# Side-chain replacements in a minibinder for a DUF4253 protein

The target was a bacterial DUF4253 domain-containing protein.

Target sequence: MKVPTKNPYEVLGYFGMGGYNDCPLPAEQIAVAKYWYEKHGAVPAVITYDEIEFYVEKPVQTFEEAKKLAVEHYAFCYDIVDQCYGTFEKLADGLYKNIQWYFWWD

Starting binder sequence: QDLELDEDEFDYDEDDQSAFIRLLARVLRQLRRLRREAKNGDLSPSEMREELREIRRQMKAVLVKLHPLSPRVREYVEEAFDSFADFLFWLSRQ

The two are predicted to dock like this:
């Protein structure tokens, strides 16, 4: 599996970040990232010890879709509401038509 | 022995589907209770935070296993996620 363009979400298994506090295990990250890749063309673009950023080929186009996506983001990474956006509503607004997703865990 | 496992009337694939339905039903009941308690002012900020963390943990468990879910179970998933989104959105405006 050395051809990274086939299954981009598998890159998360190489870094091995996570498994502390609220940060999901690498296997959980891969499962969720596969789901988002299939649905939104979302690809991990930046990975550090406490951050994941996605580039998103198919951003949500309606606010209702953004609200539904926001719940998934909140379940994946609650810190982006408390530490970044401030409220769930602002997270949903930030996801509307956004080609970049940002996650950070304390 | 097996009575402590998911062996009742389910096979493994059906057991997973039934387990998700039961989990989602619990989340929906908890959200109804939580909305009532929040409306009545019965929760401290720390109690609210703990309740939300538990629901979020349950939703994360569903999220990591979405791929194999049947269309029927997906309807329950959509209902639960929509209900949680509505609650979180309402809470943001308090």
């Amino acid at each position: 599996m050395k051809v990274p363009t086939k299954n981009p979400y598998e890159v998360l298994g190489y870094f091995g970040m996570g498994g502390y506090n609220d940060c999901p295990l690498p296997a959980e990250q891969i499962a969720v990232a596969k789901y988002w890749y299939e649905k939104h063309g979302a690809v991990p673009a930046v990975i550090t010890y406490d951050e994941i950023e996605f580039y998103v080929e198919k951003p949500v186009q309606t606010f209702e879709e953004a609200k539904k996506l926001a719940v998934e983001h909140y379940a994946f990474c609650y810190d982006i509401v408390d530490q970044c956006y401030g409220t769930f509503e602002k997270l949903a607004d930030g996801l509307y038509k956004n080609i970049q997703w940002y996650f950070w865990w304390d | 022995q097996d009575l402590e496992l998911d062996e009742d009337e389910f096979d493994y694939d059906e057991d997973d589907q039934s387990a998700f339905i039961r989990l989602l039903a619990r989340v929906l009941r908890q959200l109804r209770r939580l909305r009532r308690e929040a409306k009545n002012g019965d929760l401290s900020p720390s109690e609210m935070r703990e309740e939300l963390r538990e629901i979020r943990r349950q939703m994360k468990a569903v999220l990591v296993k979405l791929h194999p879910l049947s269309p029927r179970v997906r309807e329950y998933v959509e209902e639960a996620f929509d209900s949680f989104a509505d609650f979180l959105f309402w809470l943001s405006r308090q």

All structures and outcomes here were computed, and none was confirmed by experiment.

## 1. K60A and S92E

Together, K60A in binder helix 2 and S92E in helix 3 were predicted to be neutral. Alanine kept touching target A75 but gave up lysine's salt bridge and backbone hydrogen bond to target D22. Glutamate retained serine's hydrogen bonds to the target backbone at F88 and E89 and added packing against T87 and F88. A loss and a gain may have cancelled, and the parent sequence stayed.

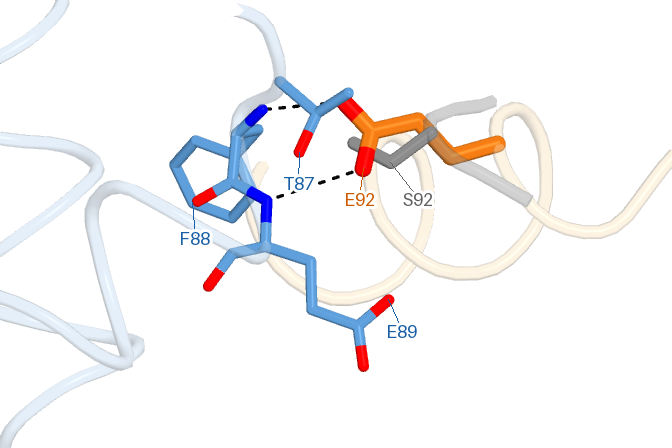
S92E beside target T87, F88 and E89, with the old side chain in gray, the new one in orange and target residues in blue. Each close-up shows one of several predicted models, with close polar atoms joined by dashes; some don't hold up in repeat predictions, and the text doesn't count them.

## 2. R56L, F84W, F89Y and S92K

This mutant combined R56L in helix 2 with F84W, F89Y and S92K in helix 3, and was predicted to be strongly deleterious. It could not be placed reliably on the target. Leucine could not reproduce the arginine's salt bridge to target D22, and larger rings may have crowded target V71 and F88, but no single cause could be identified.

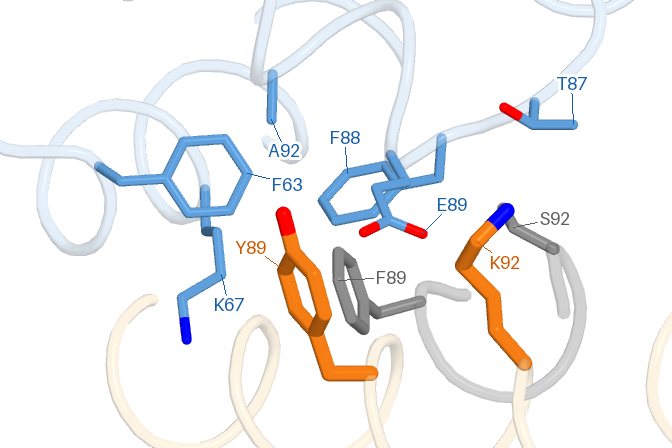
F89Y and S92K with target F63, K67, T87, F88, E89 and A92.

## 3. K60E and L88M

For K60E in helix 2 with L88M in helix 3, the prediction was strongly deleterious. The binding mode became uncertain. Binder K60 had paired with target D22, so an acid there plausibly brought repulsion. Methionine also replaced a leucine resting against target Y74 and F88, and may have contributed.

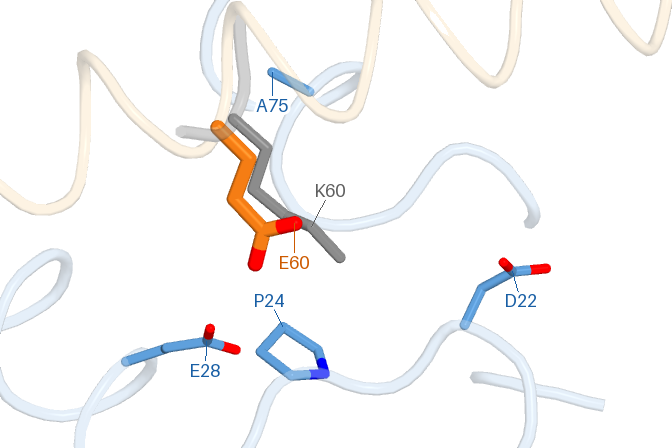
K60E with target D22, P24, E28 and A75.

## 4. K39E

K39E, in binder helix 1, was predicted to be neutral and was not kept. Neither side chain made lasting contact with the target. Elsewhere, binder R56 and K60 lost their salt bridges to target D22 while R56 gained a hydrogen bond to target Y74, suggesting that those bridges were dispensable.

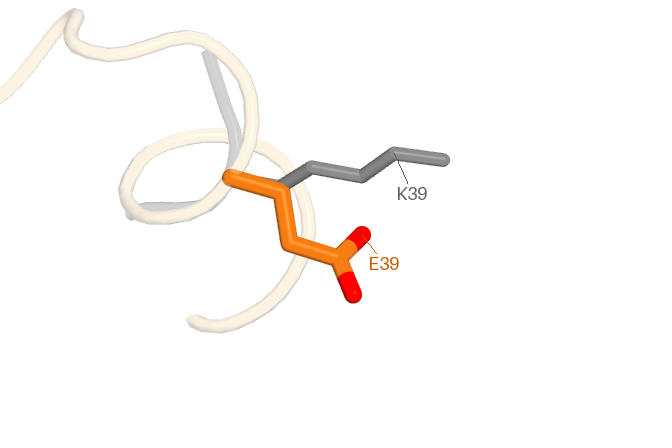
K39E, with no target residue near enough to be drawn.

## 5. L66M and E78Y

Pairing L66M in helix 2 with E78Y in helix 3 was predicted to be strongly beneficial. Methionine lay against target Y35, as leucine had. Binder E78 had found no steady partner, whereas tyrosine's long ring carried a hydroxyl within hydrogen-bonding reach of target Y35 and K39. Binder H67 also settled against target Y35 and E38, and K60 switched from target D22 to E28. The tyrosine offered the likelier explanation, although neither replacement was tested alone. This mutant became the parent sequence.

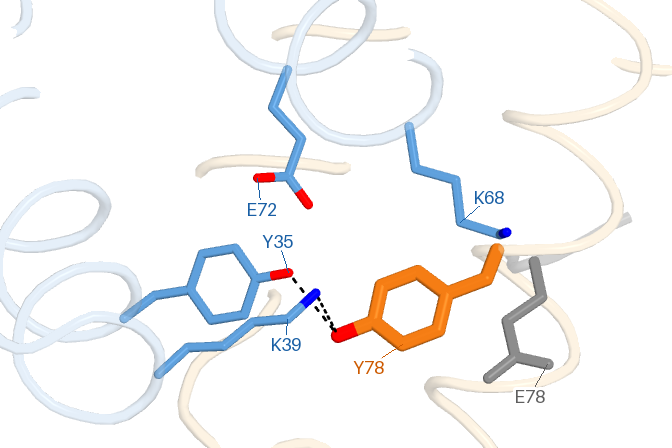
E78Y with target Y35, K39, K68 and E72.

## 6. M59I

On its own, M59I in helix 2 was predicted to be strongly deleterious. No dependable complex emerged, although methionine had only grazed target A75, so the contacts did not explain the result. Isoleucine branches close to the backbone and may have disturbed the binder's own helix packing.

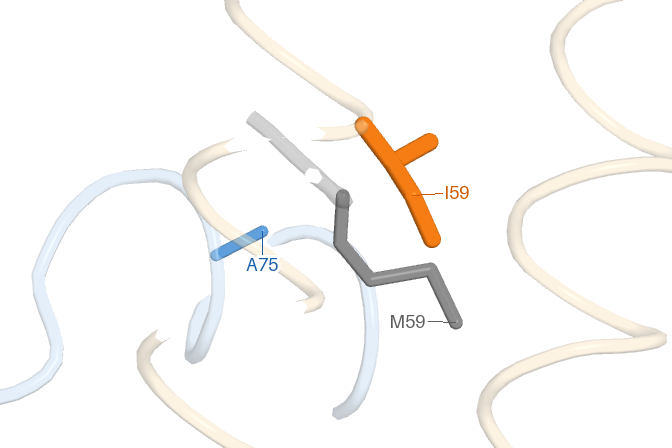
M59I near target A75, overlaid on the parent sequence's pose.

## 7. S92E

S92E, near the end of helix 3, was predicted to be beneficial. In this parent sequence, serine scarcely reached target E89. The longer glutamate packed against target T87 and F88 and hydrogen-bonded to the backbone of F88 and E89. A carboxylate is a good acceptor for backbone amides, which apparently outweighed the nearby negative charge of E89. The replacement was carried forward.

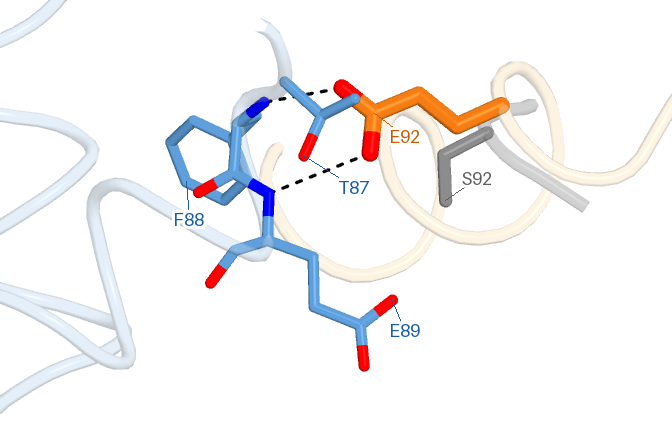
S92E with target T87, F88 and E89.

## 8. R74L and E92K

The helix 3 replacements R74L and E92K were predicted to be strongly deleterious together. Binder R74 had lain against target Y35 and formed a salt bridge with E38, and leucine did neither. Lysine at 92 paired with target D82 but abandoned the backbone hydrogen bonds. That new charge pair did not appear to cover the losses.

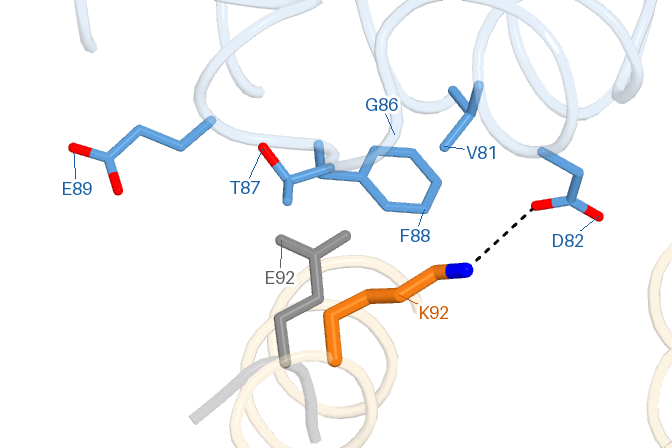
E92K with target D82, T87, F88 and E89.

## 9. Y78Q and F89H

With Y78Q and F89H, both in helix 3, the predicted effect was strongly deleterious. The binder had no convincing placement. Glutamine may have been too short to reach target Y35 and K39 as tyrosine had, while histidine brought a more polar ring to a site packed against target K67, F88 and E89.

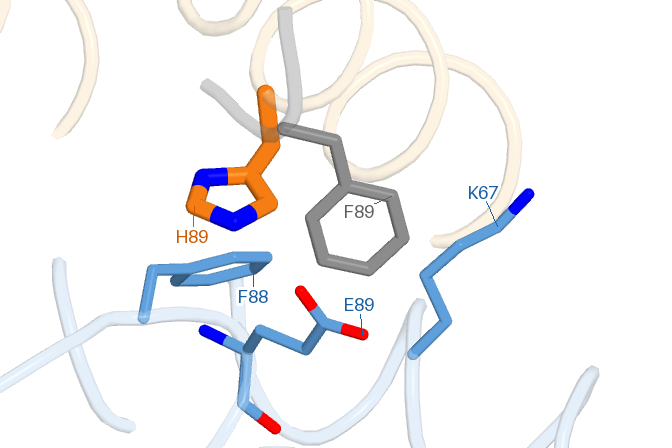
F89H near target K67, F88 and E89, overlaid on the parent sequence's pose.

## 10. R56M, L63P, F84W and E92F

R56M and L63P in helix 2, joined by F84W and E92F in helix 3, were predicted to be strongly deleterious. The complex was not modelled with confidence. Proline, which disrupts helices, was an obvious suspect where leucine had met target V32, Y35 and E72. However, the other replacements also altered both residues touching target Y74 from positions 56 and 84, and removed the carboxylate at 92.

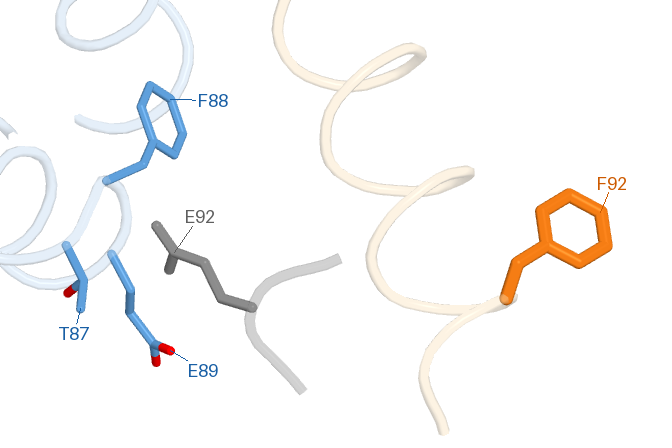
E92F near target T87, F88 and E89, overlaid on the parent sequence's pose.

## 11. L63I and M66S

The helix 2 mutant carrying L63I and M66S was predicted to be strongly deleterious. Isoleucine still reached target V32 and Y35 but no longer E72, and small, polar serine lost methionine's contact with Y35. Binder R74 also let go of target Y35 and E38. Although binder Y78 now packed on that tyrosine, the nonpolar cover around it was probably poorer.

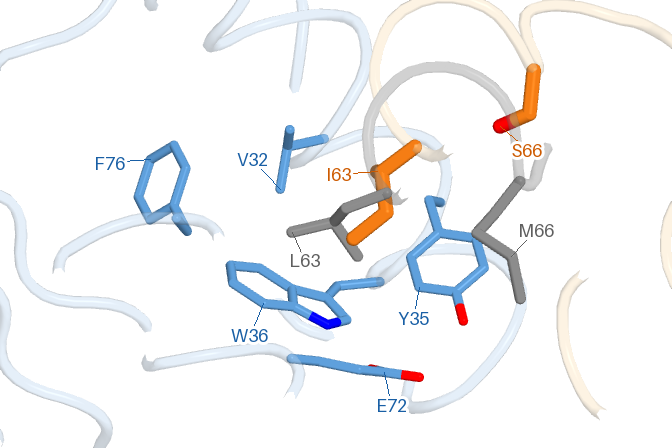
L63I and M66S with target V32, Y35, W36, E72 and F76.

## 12. K60D and L63M

Combining K60D and L63M in helix 2 was predicted to be strongly deleterious. No trustworthy arrangement was found. Lysine had touched target P24 and A75 and paired with E28, so aspartate again introduced negative charge near acidic residues. Methionine's fit in the leucine site beside target V32 could not be judged separately.

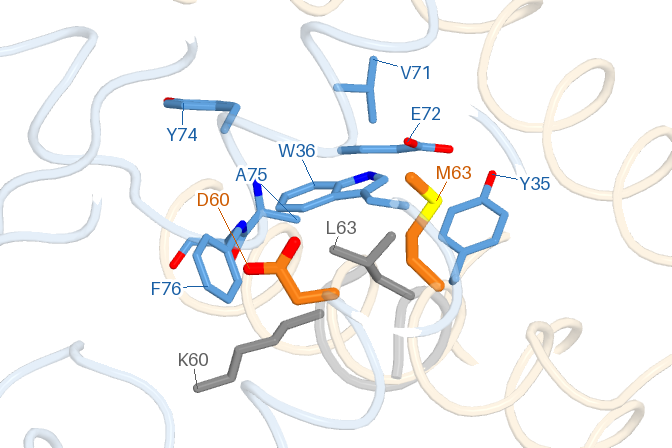
L63M and K60D near target Y35, E72 and A75, overlaid on the parent sequence's pose.

## 13. M66I, F81M, D86E and L88V

M66I in helix 2, with F81M, D86E and L88V in helix 3, came out as neutral in the prediction. Isoleucine preserved the contact with target Y35. Methionine at 81 only brushed target V71 and E72, glutamate dropped the salt bridge to target K67, and valine kept target F88 but lost Y74. New salt bridges from binder R49 and R53 to target D82 may have compensated. The parent sequence was unchanged.

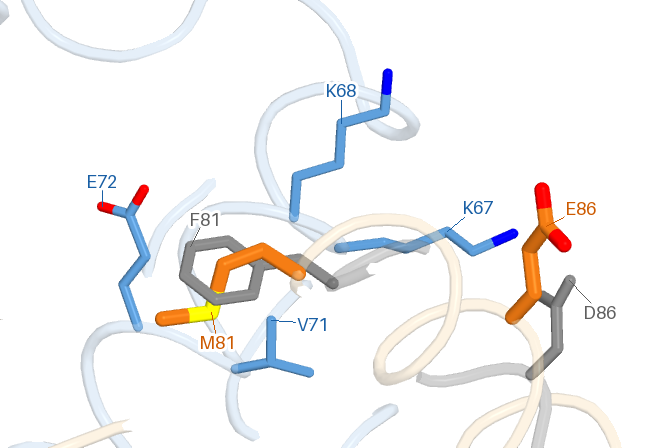
F81M and D86E with target K67, K68, V71 and E72.

## 14. K60R, L88T, F89Y and E92M

K60R in helix 2 accompanied L88T, F89Y and E92M in helix 3, a set predicted to be strongly deleterious. Arginine hydrogen-bonded to the target backbone at D22, A75 and F76, but lacked lysine's bridge to E28. Meanwhile, threonine lost target Y74, tyrosine lost target K67, and methionine could not keep the backbone hydrogen bonds at 92. The thinner helix 3 interface probably outweighed anything arginine added.

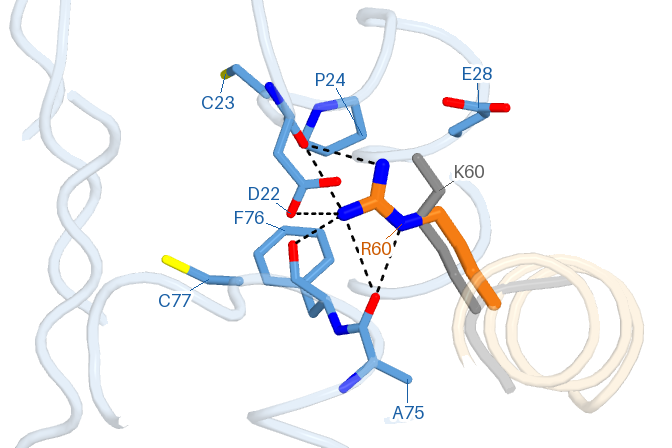
K60R with target D22, P24, E28, A75 and F76.

## 15. H67A

H67A, in the loop after binder helix 2, was predicted to be deleterious. Histidine had packed against target K34, Y35 and E38, whereas alanine touched only A31. Binder K60 also traded its bridge to target E28 for a hydrogen bond to the D22 backbone. In this setting, the ring seemed to supply useful packing.

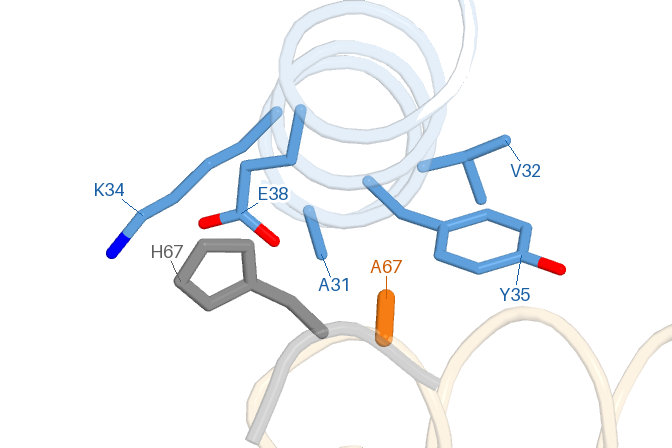
H67A with target A31, V32, K34, Y35 and E38.

## 16. R56A, H67A, F81A and F89L

R56A in helix 2, H67A in the loop, and F81A and F89L in helix 3 were together predicted to be beneficial. Each smaller side chain stayed in contact: A56 with target Y74, A67 with target K34 and Y35, A81 with target K68 and V71, and L89 with target F88 and E89. Binder R56's hydrogen bond disappeared, but R53 engaged target Y78 and D82, and R57 reached target D22.

Less bulk may have let the helices settle differently, which would explain why A67 now reached residues it had missed as a lone replacement. No individual change could be credited, and all passed into the parent sequence.

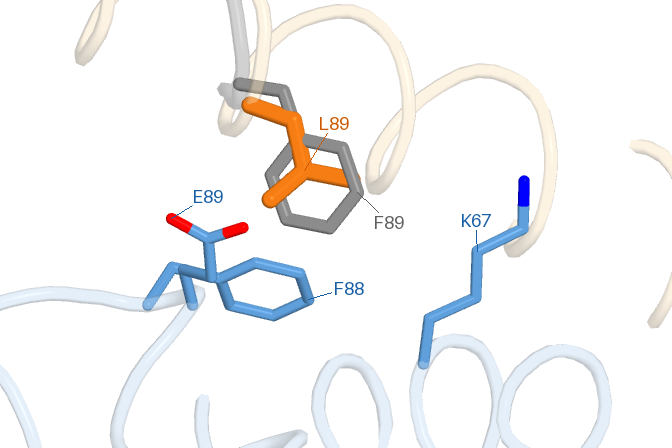
F89L with target K67, F88 and E89.

## 17. R53A, A67L, R74E and L88F

The prediction for R53A in helix 2, A67L in the loop, and R74E and L88F in helix 3 was deleterious. Leucine added contact with target E38, and phenylalanine with target Y74. However, alanine surrendered arginine's hold on target Y78 and D82, and glutamate at 74 lost target Y35 and E38. The extra packing apparently did not make up for the lost salt bridges.

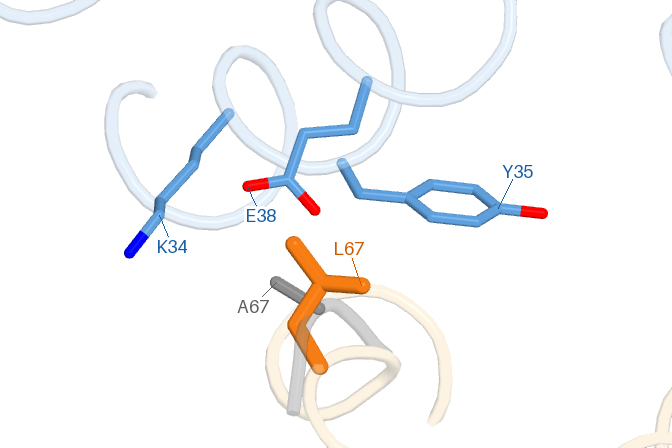
A67L with target K34, Y35 and E38.

## 18. R74W and E92Y

Placing R74W and E92Y in helix 3 was predicted to be strongly deleterious. Tryptophan still touched target Y35, and tyrosine still touched target T87 and F88. Yet the salt bridge to target E38 and the backbone hydrogen bonds vanished, as did binder A67's packing. Shape alone seemed insufficient where charged groups had found partners.

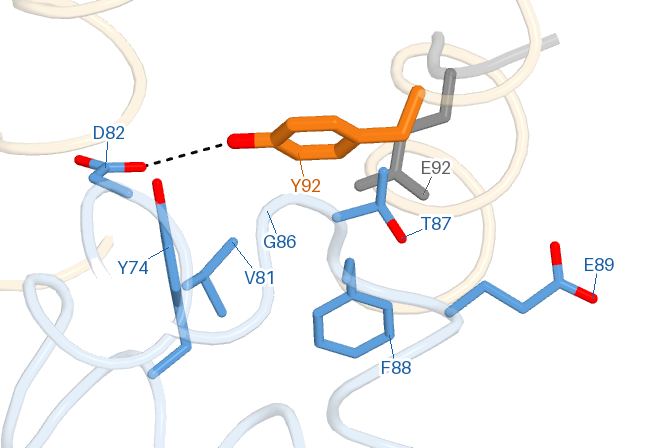
E92Y with target Y74, D82, T87, F88 and E89.

## 19. K60D, A85E, D86R and L89M

K60D in helix 2, plus A85E, D86R and L89M in helix 3, was predicted to be strongly deleterious. The binder's position became uncertain. Aspartate replaced a lysine beside target D22, and arginine replaced the acid paired with target K67, so both risked repulsion. Glutamate may also have crowded alanine's site against target K67 and F88. Methionine's effect beside target F88 and E89 remained unknown.

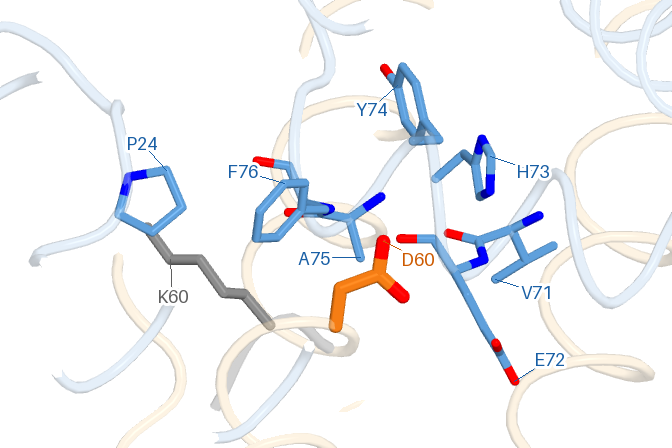
K60D near target P24, E72 and A75, overlaid on the parent sequence's pose.

## What the predictions favored

The best design was mutant 16, carrying R56A, L66M, H67A, E78Y, F81A, F89L and S92E. Its interface was modelled confidently and predicted to be far better than the starting one.

Final binder sequence: QDLELDEDEFDYDEDDQSAFIRLLARVLRQLRRLRREAKNGDLSPSEMREELREIARQMKAVLVKMAPLSPRVREYVYEAADSFADFLLWLERQ

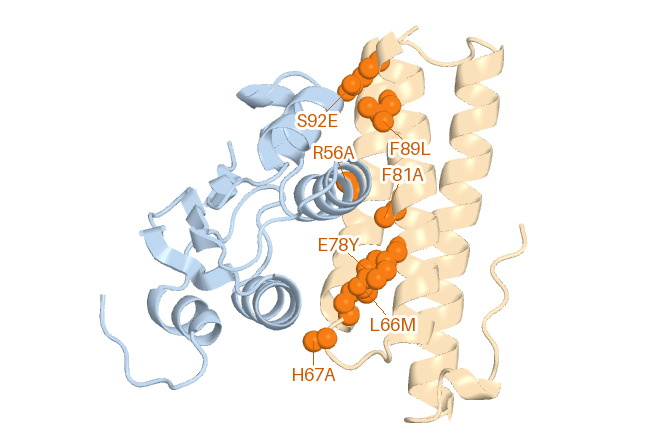
The final complex, with the target in pale blue, the binder in pale orange and side chains that differ from the start as orange spheres.

Binder helices 2 and 3 carried the interface. Around target Y35, the predictions favored a sizeable nonpolar residue at binder position 66, tyrosine at 78 for hydrogen bonding, and arginine at 74 to pair with target E38. Leucine at 63 and methionine at 59 were best left alone. At 92, they favored glutamate against the target backbone at F88 and E89, the only gain isolated by a single replacement.

Positive residues at binder positions 53, 57 and 60 suited the acidic surface around target D82 and D22, while binder D86 complemented target K67. Nonpolar residues at 84, 85, 88 and 89 covered target V71, Y74 and F88. Alanines at 56, 67 and 81 were favored as a group with leucine at 89, although alanine at 67 alone was not.

The predictions argued against acids at 60, proline within helix 2, and giving up R74 or E92, though these warnings all came from combined replacements.